Target, bacterial large ribosomal subunit protein bL21: MFAVFQAGGHQYRVAQGDTLTIDFLEGKSEGDVVSFSNVMLVGGDKTSVGAPFVAGATVEGIVKKQGFNDKVLVFKFKRRKDYKRTRGHKQPVTTIEISGIKL

Starting binder, a 92-residue minibinder: QSLFERTERMYSELSRQARRHGVDLEPYTPGALAAPRAASSREGLIEFLALVWIQLIMAFRQTSSRRFRRYLRRNIARAERMLREMGVEIRR

Folding the sequences together gives this model.
């Protein structure tokens, strides 16, 4: 059984037990239960397709981590003034374990 | 032609038609892994086709063009038929 839900302008395909990293959820802490109701598709023995969302469907998860994703550091040298500039870009993210898909 | 090839063609044509008619389908765009998964499994193909069907429905709701609506009705019917061939029942 899997679901596709929409959050933060993105779509996520999940099954129970999956770990998912999404855009940072403000006001949440590790161990908090989160629920997503913008479920576009629930697949399994029977498939429910929303228009755009399946009425009454939710994806539930537990916050595992609040933090930043790791980025490949882009290292650039400027020749002229003999300085090095390293620019790291970290995105705030929330890691969630999917606890269930409810119809 | 396979169901995957028919679905991919439908998605490509819908993308062109939406652009032509000024309809933004970005919020309903299938994820980057939808097409590769659709090429390798029945479950993935059901997912991809269902997402294309959702785009068709959302385009239909966004446009007032009668010509575009006619195109959309035809392709909604085609997508629903293809889903039924795969054992999927659509609820609206």
């Amino acid at each position: 059984m899997f679901a596709v839900f929409q959050a933060g302008g993105h779509q996520y395909r999940v099954a129970q037990g999956d770990t998912l990293t999404i855009d940072f959820l403000e006001g949440k802490s590790e161990g908090d239960v989160v629920s997503f109701s913008n479920v576009m598709l629930v697949g399994g023995d029977k498939t429910s397709v929303g228009a755009p969302f399946v009425a009454g469907a939710t994806v539930e998860g537990i916050v595992k981590k609040q933090g930043f994703n790791d980025k490949v550091l882009v290292f650039k040298f400027k020749r002229r003034k003999d300085y090095k500039r390293t620019r790291g870009h970290k995105q705030p993210v929330t890691t969630i374990e999917i606890s269930g898909i409810k119809l | 032609q396979s169901l995957f090839e028919r679905t991919e063609r439908m998605y490509s044509e819908l993308s062109r038609q939406a652009r032509r008619h000024g309809v933004d389908l970005e919020p309903y765009t299938p994820g980057a892994l939808a097409a590769p998964r659709a090429a390798s499994s029945r479950e993935g193909l059901i997912e991809f086709l269902a997402l294309v069907w959702i785009q068709l429905i959302m385009a239909f709701r966004q446009t007032s063009s009668r010509r575009f609506r006619r195109y959309l009705r035809r392709n909604i019917a085609r997508a629903e038929r293809m889903l039924r061939e795969m054992g999927v029942e659509i609820r609206r």

The site on the target combines strands and loops. The strands present nonpolar F2, V4, M40 and L41 alongside polar Q6, Q11 and R13, while the loop from K46 to A55 supplies the hydrophobic V49, A51 and P52. All structures and changes in binding described here are computed predictions, not measurements. Each variant is built on, and compared with, the best design so far, called the working design.

## Variant 1: R61->L and V88->Y

Together, R61->L and V88->Y are predicted to be strongly damaging. In the starting binder, R61 in helix 3 hydrogen-bonds to the backbone of target A51, and V88 in the C-terminal loop rests against target T47. The variant cannot be placed reliably on the target. Leucine cannot form that hydrogen bond and tyrosine may be too bulky, but their effects are not separated.

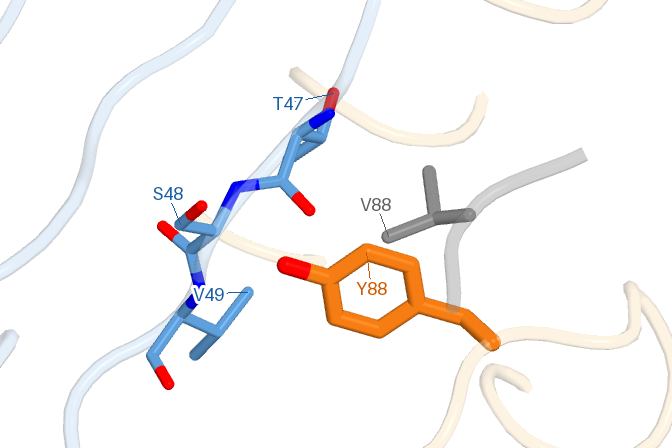
Binder V88->Y, with the old side chain in gray, the new one in orange and target T47, S48 and V49 in blue. Only one of the repeated predictions is pictured each time, with dashes for its possible hydrogen bonds; the text follows the consensus of the predictions, so the two can differ.

## Variant 2: E43->V and I54->W

Combining E43->V with I54->W, both in helix 3, is also predicted to be severely damaging. Binder E43 originally touches target F2 and forms a salt bridge with R13, while binder I54 nestles against target M40, V49 and P52. No dependable binding mode remains. Lost charge, crowding by tryptophan or both could be responsible.

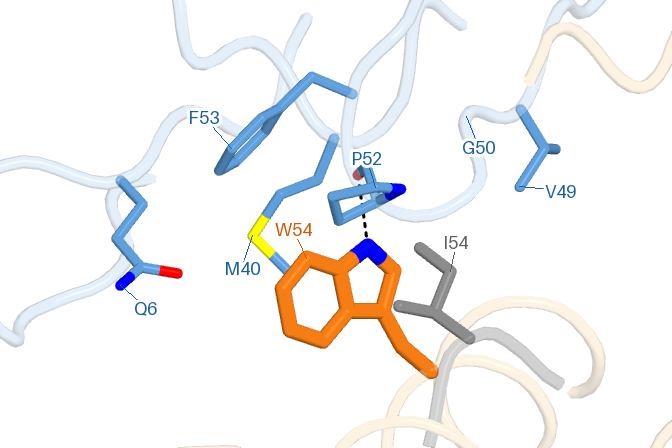
I54->W among target residues including M40, V49 and P52.

## Variant 3: E43->A

On its own, E43->A is predicted to be highly damaging. Alanine has neither a carboxylate to pair with target R13 nor much reach toward F2, which may explain why the binder's position becomes uncertain.

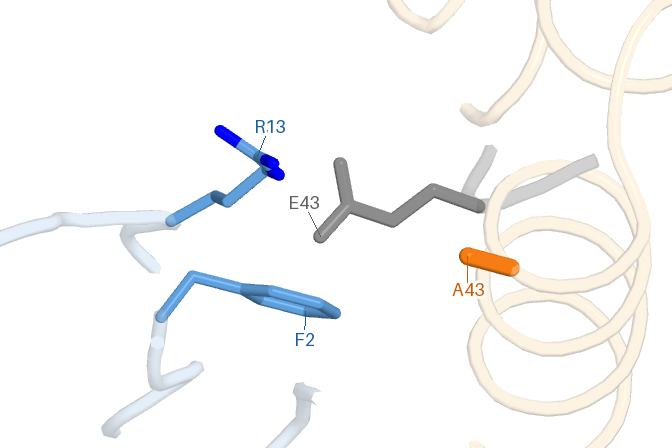
E43->A beside target F2 and R13.

## Variant 4: E43->V

The prediction for E43->V alone is again strongly damaging. Valine offers target F2 more nonpolar surface than alanine does, yet no reliable complex emerges, suggesting that the charge pairing with target R13 matters here. This mutation suffices for a large loss, so variant 2 says little about I54->W.

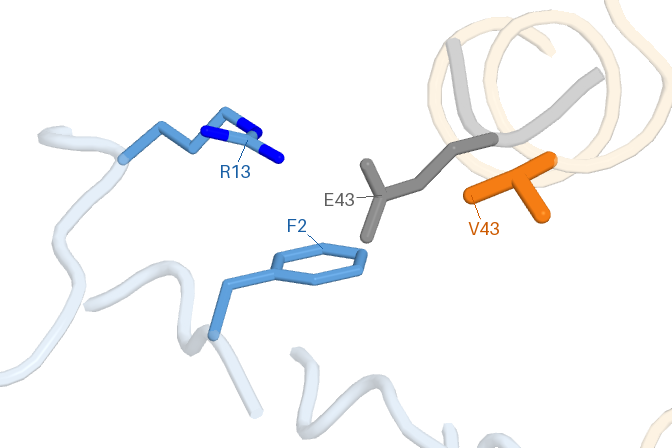
E43->V with target F2 and R13.

## Variant 5: P27->S

P27->S, in a binder loop, is predicted to be damaging. The P27 backbone hydrogen-bonds to target Q6 and Q11, whereas serine only grazes H10 and Q11. The binder shifts, and its E43 loses contact with target F2. The side chain may therefore influence how this loop presents its backbone.

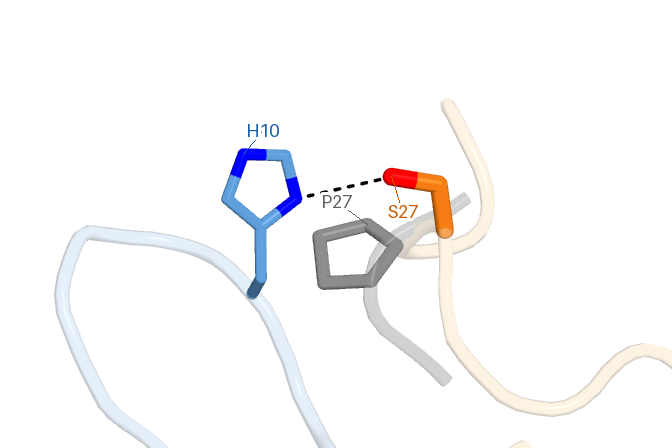
P27->S near target H10, with the old binder superposed on the new pose.

## Variant 6: R37->I and R61->I

The pair R37->I and R61->I is predicted to be very damaging. It removes a positive charge in binder helix 2 that lies near target R13, along with the hydrogen bond from binder R61 to target A51, and the complex becomes poorly defined. Both variants lacking R61 fare badly, but neither isolates its role.

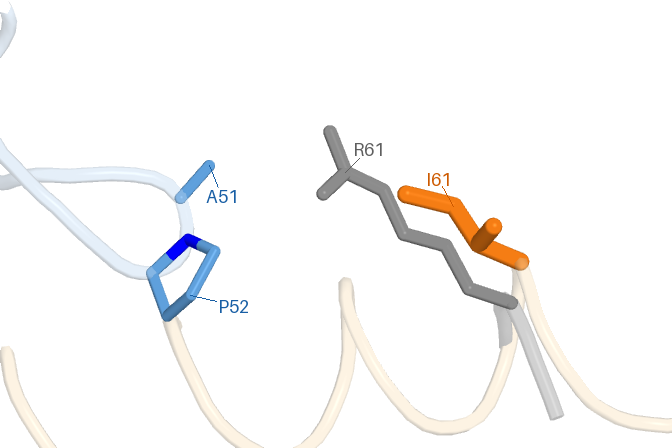
R61->I near target A51 and P52, with the variant superposed on the earlier design's pose.

## Variant 7: A50->F and I57->N

Introducing A50->F and I57->N into helix 3 is predicted to be strongly damaging. Binder A50 fits against target L41 and V49, and binder I57 brushes target A51; the variant has no trustworthy placement. Phenylalanine may overfill a tight space, and asparagine may suit neither the helix nor the nonpolar surface.

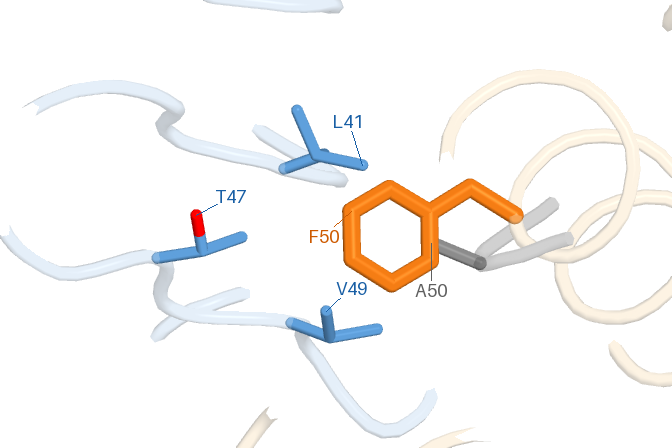
A50->F facing target L41, T47 and V49.

## Variant 8: R37->M

R37->M is predicted to be damaging, so the starting binder remains the working design. Removing a like charge near target R13 might be expected to relieve repulsion, yet the binder can no longer be positioned with confidence. The contacts do not explain this result.

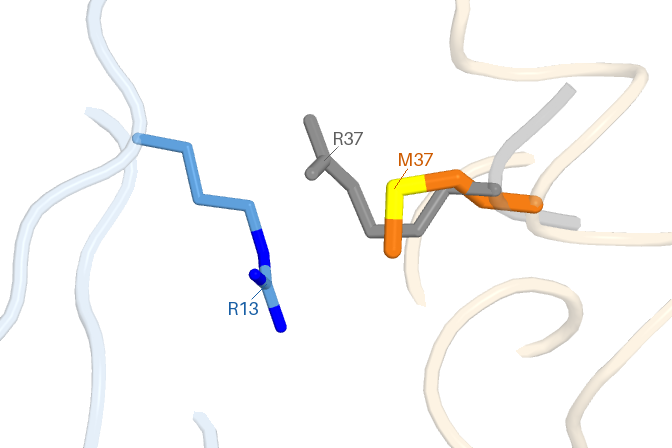
R37->M next to target R13.

## Variant 9: Y11->F

Y11->F, in binder helix 1, is predicted to be advantageous and enters the working design. Neither residue makes persistent contact with the target. Removing the hydroxyl could improve packing within the binder, but the interface offers no direct explanation.

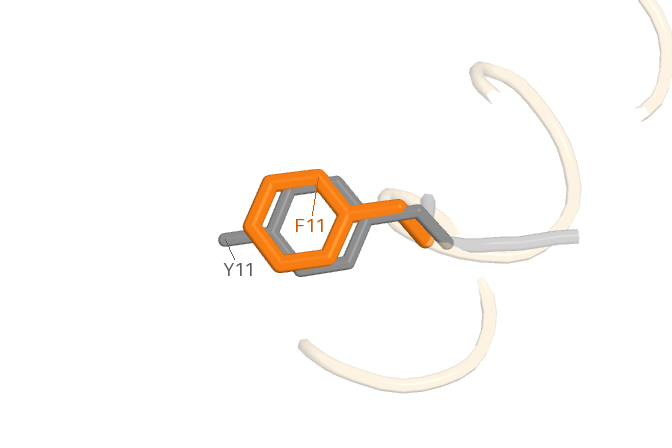
Y11->F, with no target residue close enough to be drawn.

## Variant 10: E43->A

Repeated with F11 in place, E43->A is still predicted to be severely damaging. It removes the side chain that meets target F2 and R13, and the binding mode is once more unresolved. The gain from Y11->F evidently does not compensate.

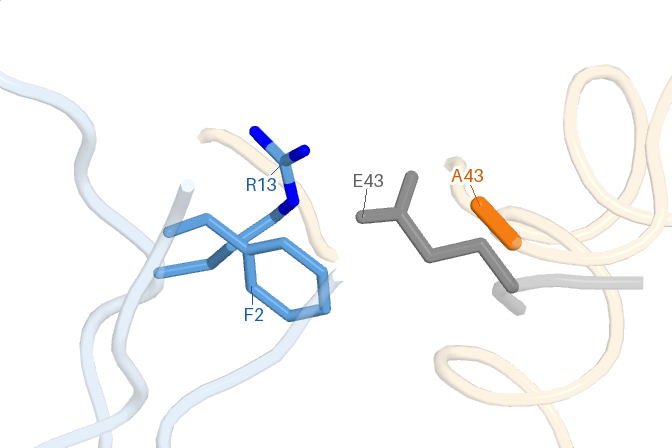
E43->A shown against target F2 and R13.

## Variant 11: P27->G and W53->Y

P27->G together with W53->Y is predicted to be advantageous, and both are carried forward. The backbone hydrogen bond at binder position 27, made to target Q6 in the preceding working design, now goes to Q11. In helix 3, tyrosine keeps tryptophan's contacts with target V49 and A51.

The binder also shifts: its I57 gains contact with target A51 and P52, and its R61 with P52. Binder Y28 leaves P52, and binder E43 loses both target F2 and the R13 salt bridge, so the earlier need for these interactions appears specific to the earlier arrangement. A more flexible loop or a smaller aromatic ring may let helix 3 settle against the target loop, but neither mutation can be credited alone.

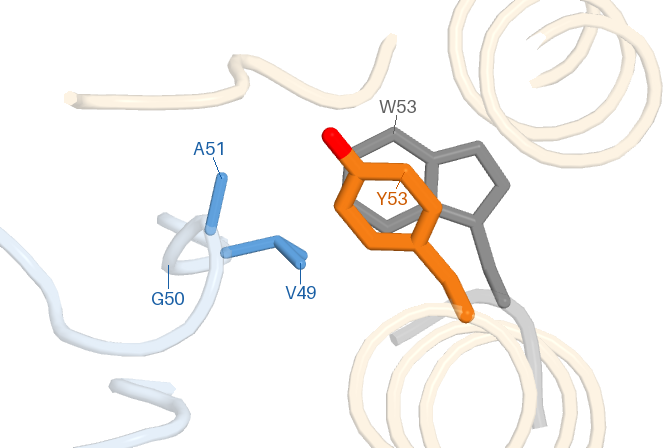
W53->Y alongside target V49, G50 and A51.

## Variant 12: R92->Q

At the binder's C-terminus, R92->Q is predicted to be tolerated, with no clear gain, and is not retained. Both side chains lie against target A51, suggesting that this contact needs no charge. An added contact between binder I54 and target V49 brings no evident benefit.

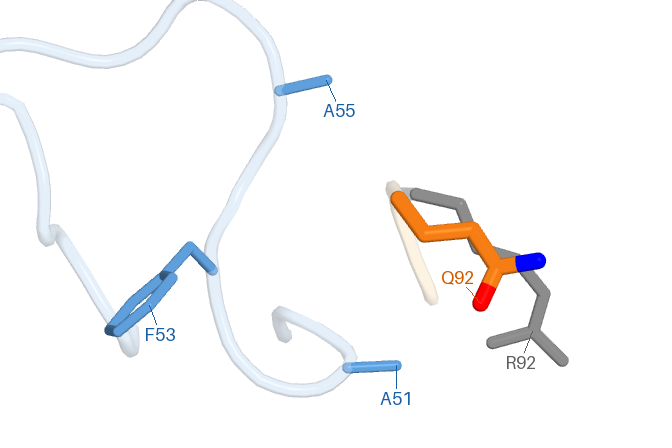
R92->Q near target A51, F53 and A55.

## Variant 13: G31->L

G31->L, in helix 2, is predicted to be advantageous and joins the working design. Neither residue steadily touches the target. Elsewhere, binder P30 gains contact with target V4 and Q11, and target L41 meets binder A50 in place of E47. Leucine favors a helix more than glycine does, so it may act indirectly by steadying the segment that presents P30.

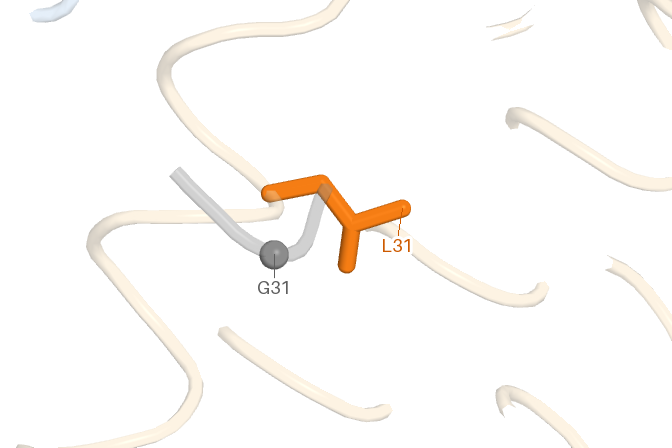
G31->L, with no target residue near enough to appear.

## Variant 14: S15->K

The predicted effect of S15->K is neutral, leaving the working design unchanged. This helix 1 position has no lasting target contact with either side chain, which probably explains why it accepts a longer, charged residue.

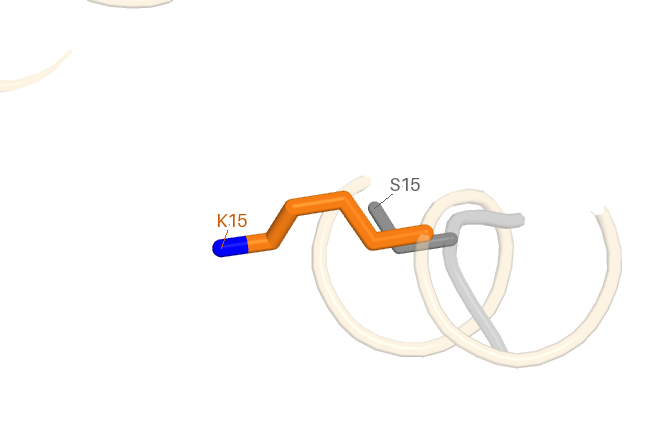
S15->K, with no target residue within drawing range.

## Variant 15: R92->Q

With L31 present, R92->Q is again predicted to be tolerated and is not adopted. Arginine now only skims target A51 and A55, while glutamine sits more closely against A51. That closer fit appears to add little.

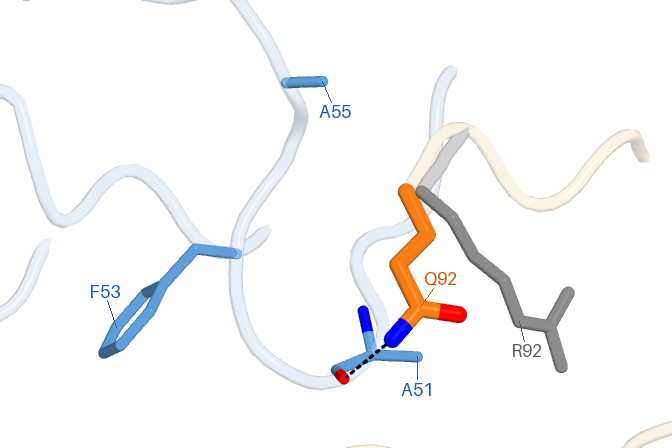
R92->Q beside target A51, F53 and A55.

## Variant 16: I57->V

Shortening a helix 3 side chain by I57->V is predicted to be tolerated; the working design keeps isoleucine. Valine preserves the contacts with target A51 and P52, although binder V88 loses contact with target V49. Either branched nonpolar residue seems adequate here.

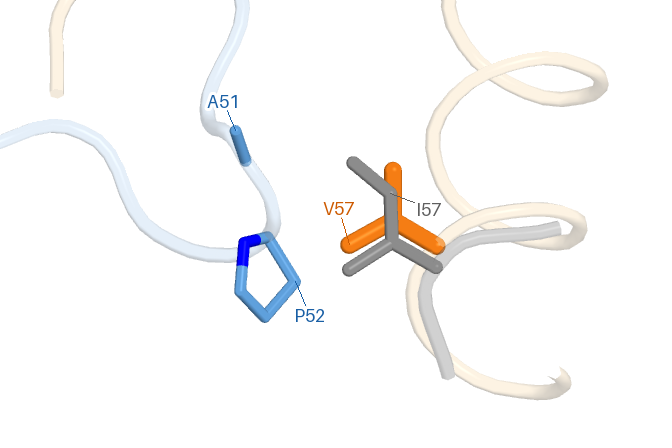
I57->V facing target A51 and P52.

## Variant 17: R92->E

The charge reversal R92->E is predicted to be neutral and is not kept. Glutamate, like arginine, makes only glancing contact with target A51 and A55, and it also brushes F53. Charge apparently matters little at this edge of the interface.

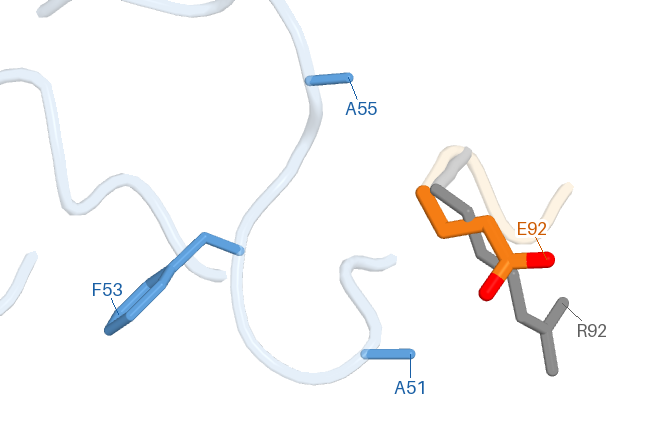
R92->E with target A51, F53 and A55.

## The final design and what the target favors

The best design is variant 13, which carries Y11->F, P27->G, G31->L and W53->Y. It is predicted to be far better than the starting binder, and its interface is modelled with confidence.

Final sequence: QSLFERTERMFSELSRQARRHGVDLEGYTPLALAAPRAASSREGLIEFLALVYIQLIMAFRQTSSRRFRRYLRRNIARAERMLREMGVEIRR

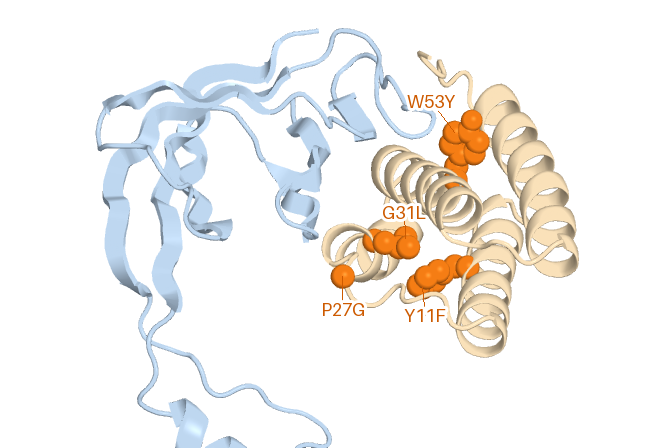
The final complex, with the target in pale blue, the binder in pale orange and side chains that differ from the start as orange spheres.

The predictions favor a largely nonpolar helix face laid across target M40, L41, V49, A51 and P52. The binder supplies small A50, aromatic Y53 and hydrophobic L51, I54, I57 and M58, with valine also acceptable at 57 and R61 resting against target P52. Most of these positions are not tested singly, so their preferences are inferred largely from contacts.

On one flank, binder Y28 and P30 cover target Q11, and acidic E47 pairs with target R13. On the other, binder E89 and R91 form backbone hydrogen bonds with target V49, and R91 also with A55. Away from direct contact, the predictions favor phenylalanine at binder position 11 and leucine at 31, while 15 and 92 accept changes of charge.

The predictions argue against serine at binder position 27, methionine at 37, and removing E43 while it pairs with target R13. Bulky aromatics at 50, 54 or 88, asparagine at 57 and aliphatic replacements for R61 also warrant caution, although each is seen only alongside another mutation.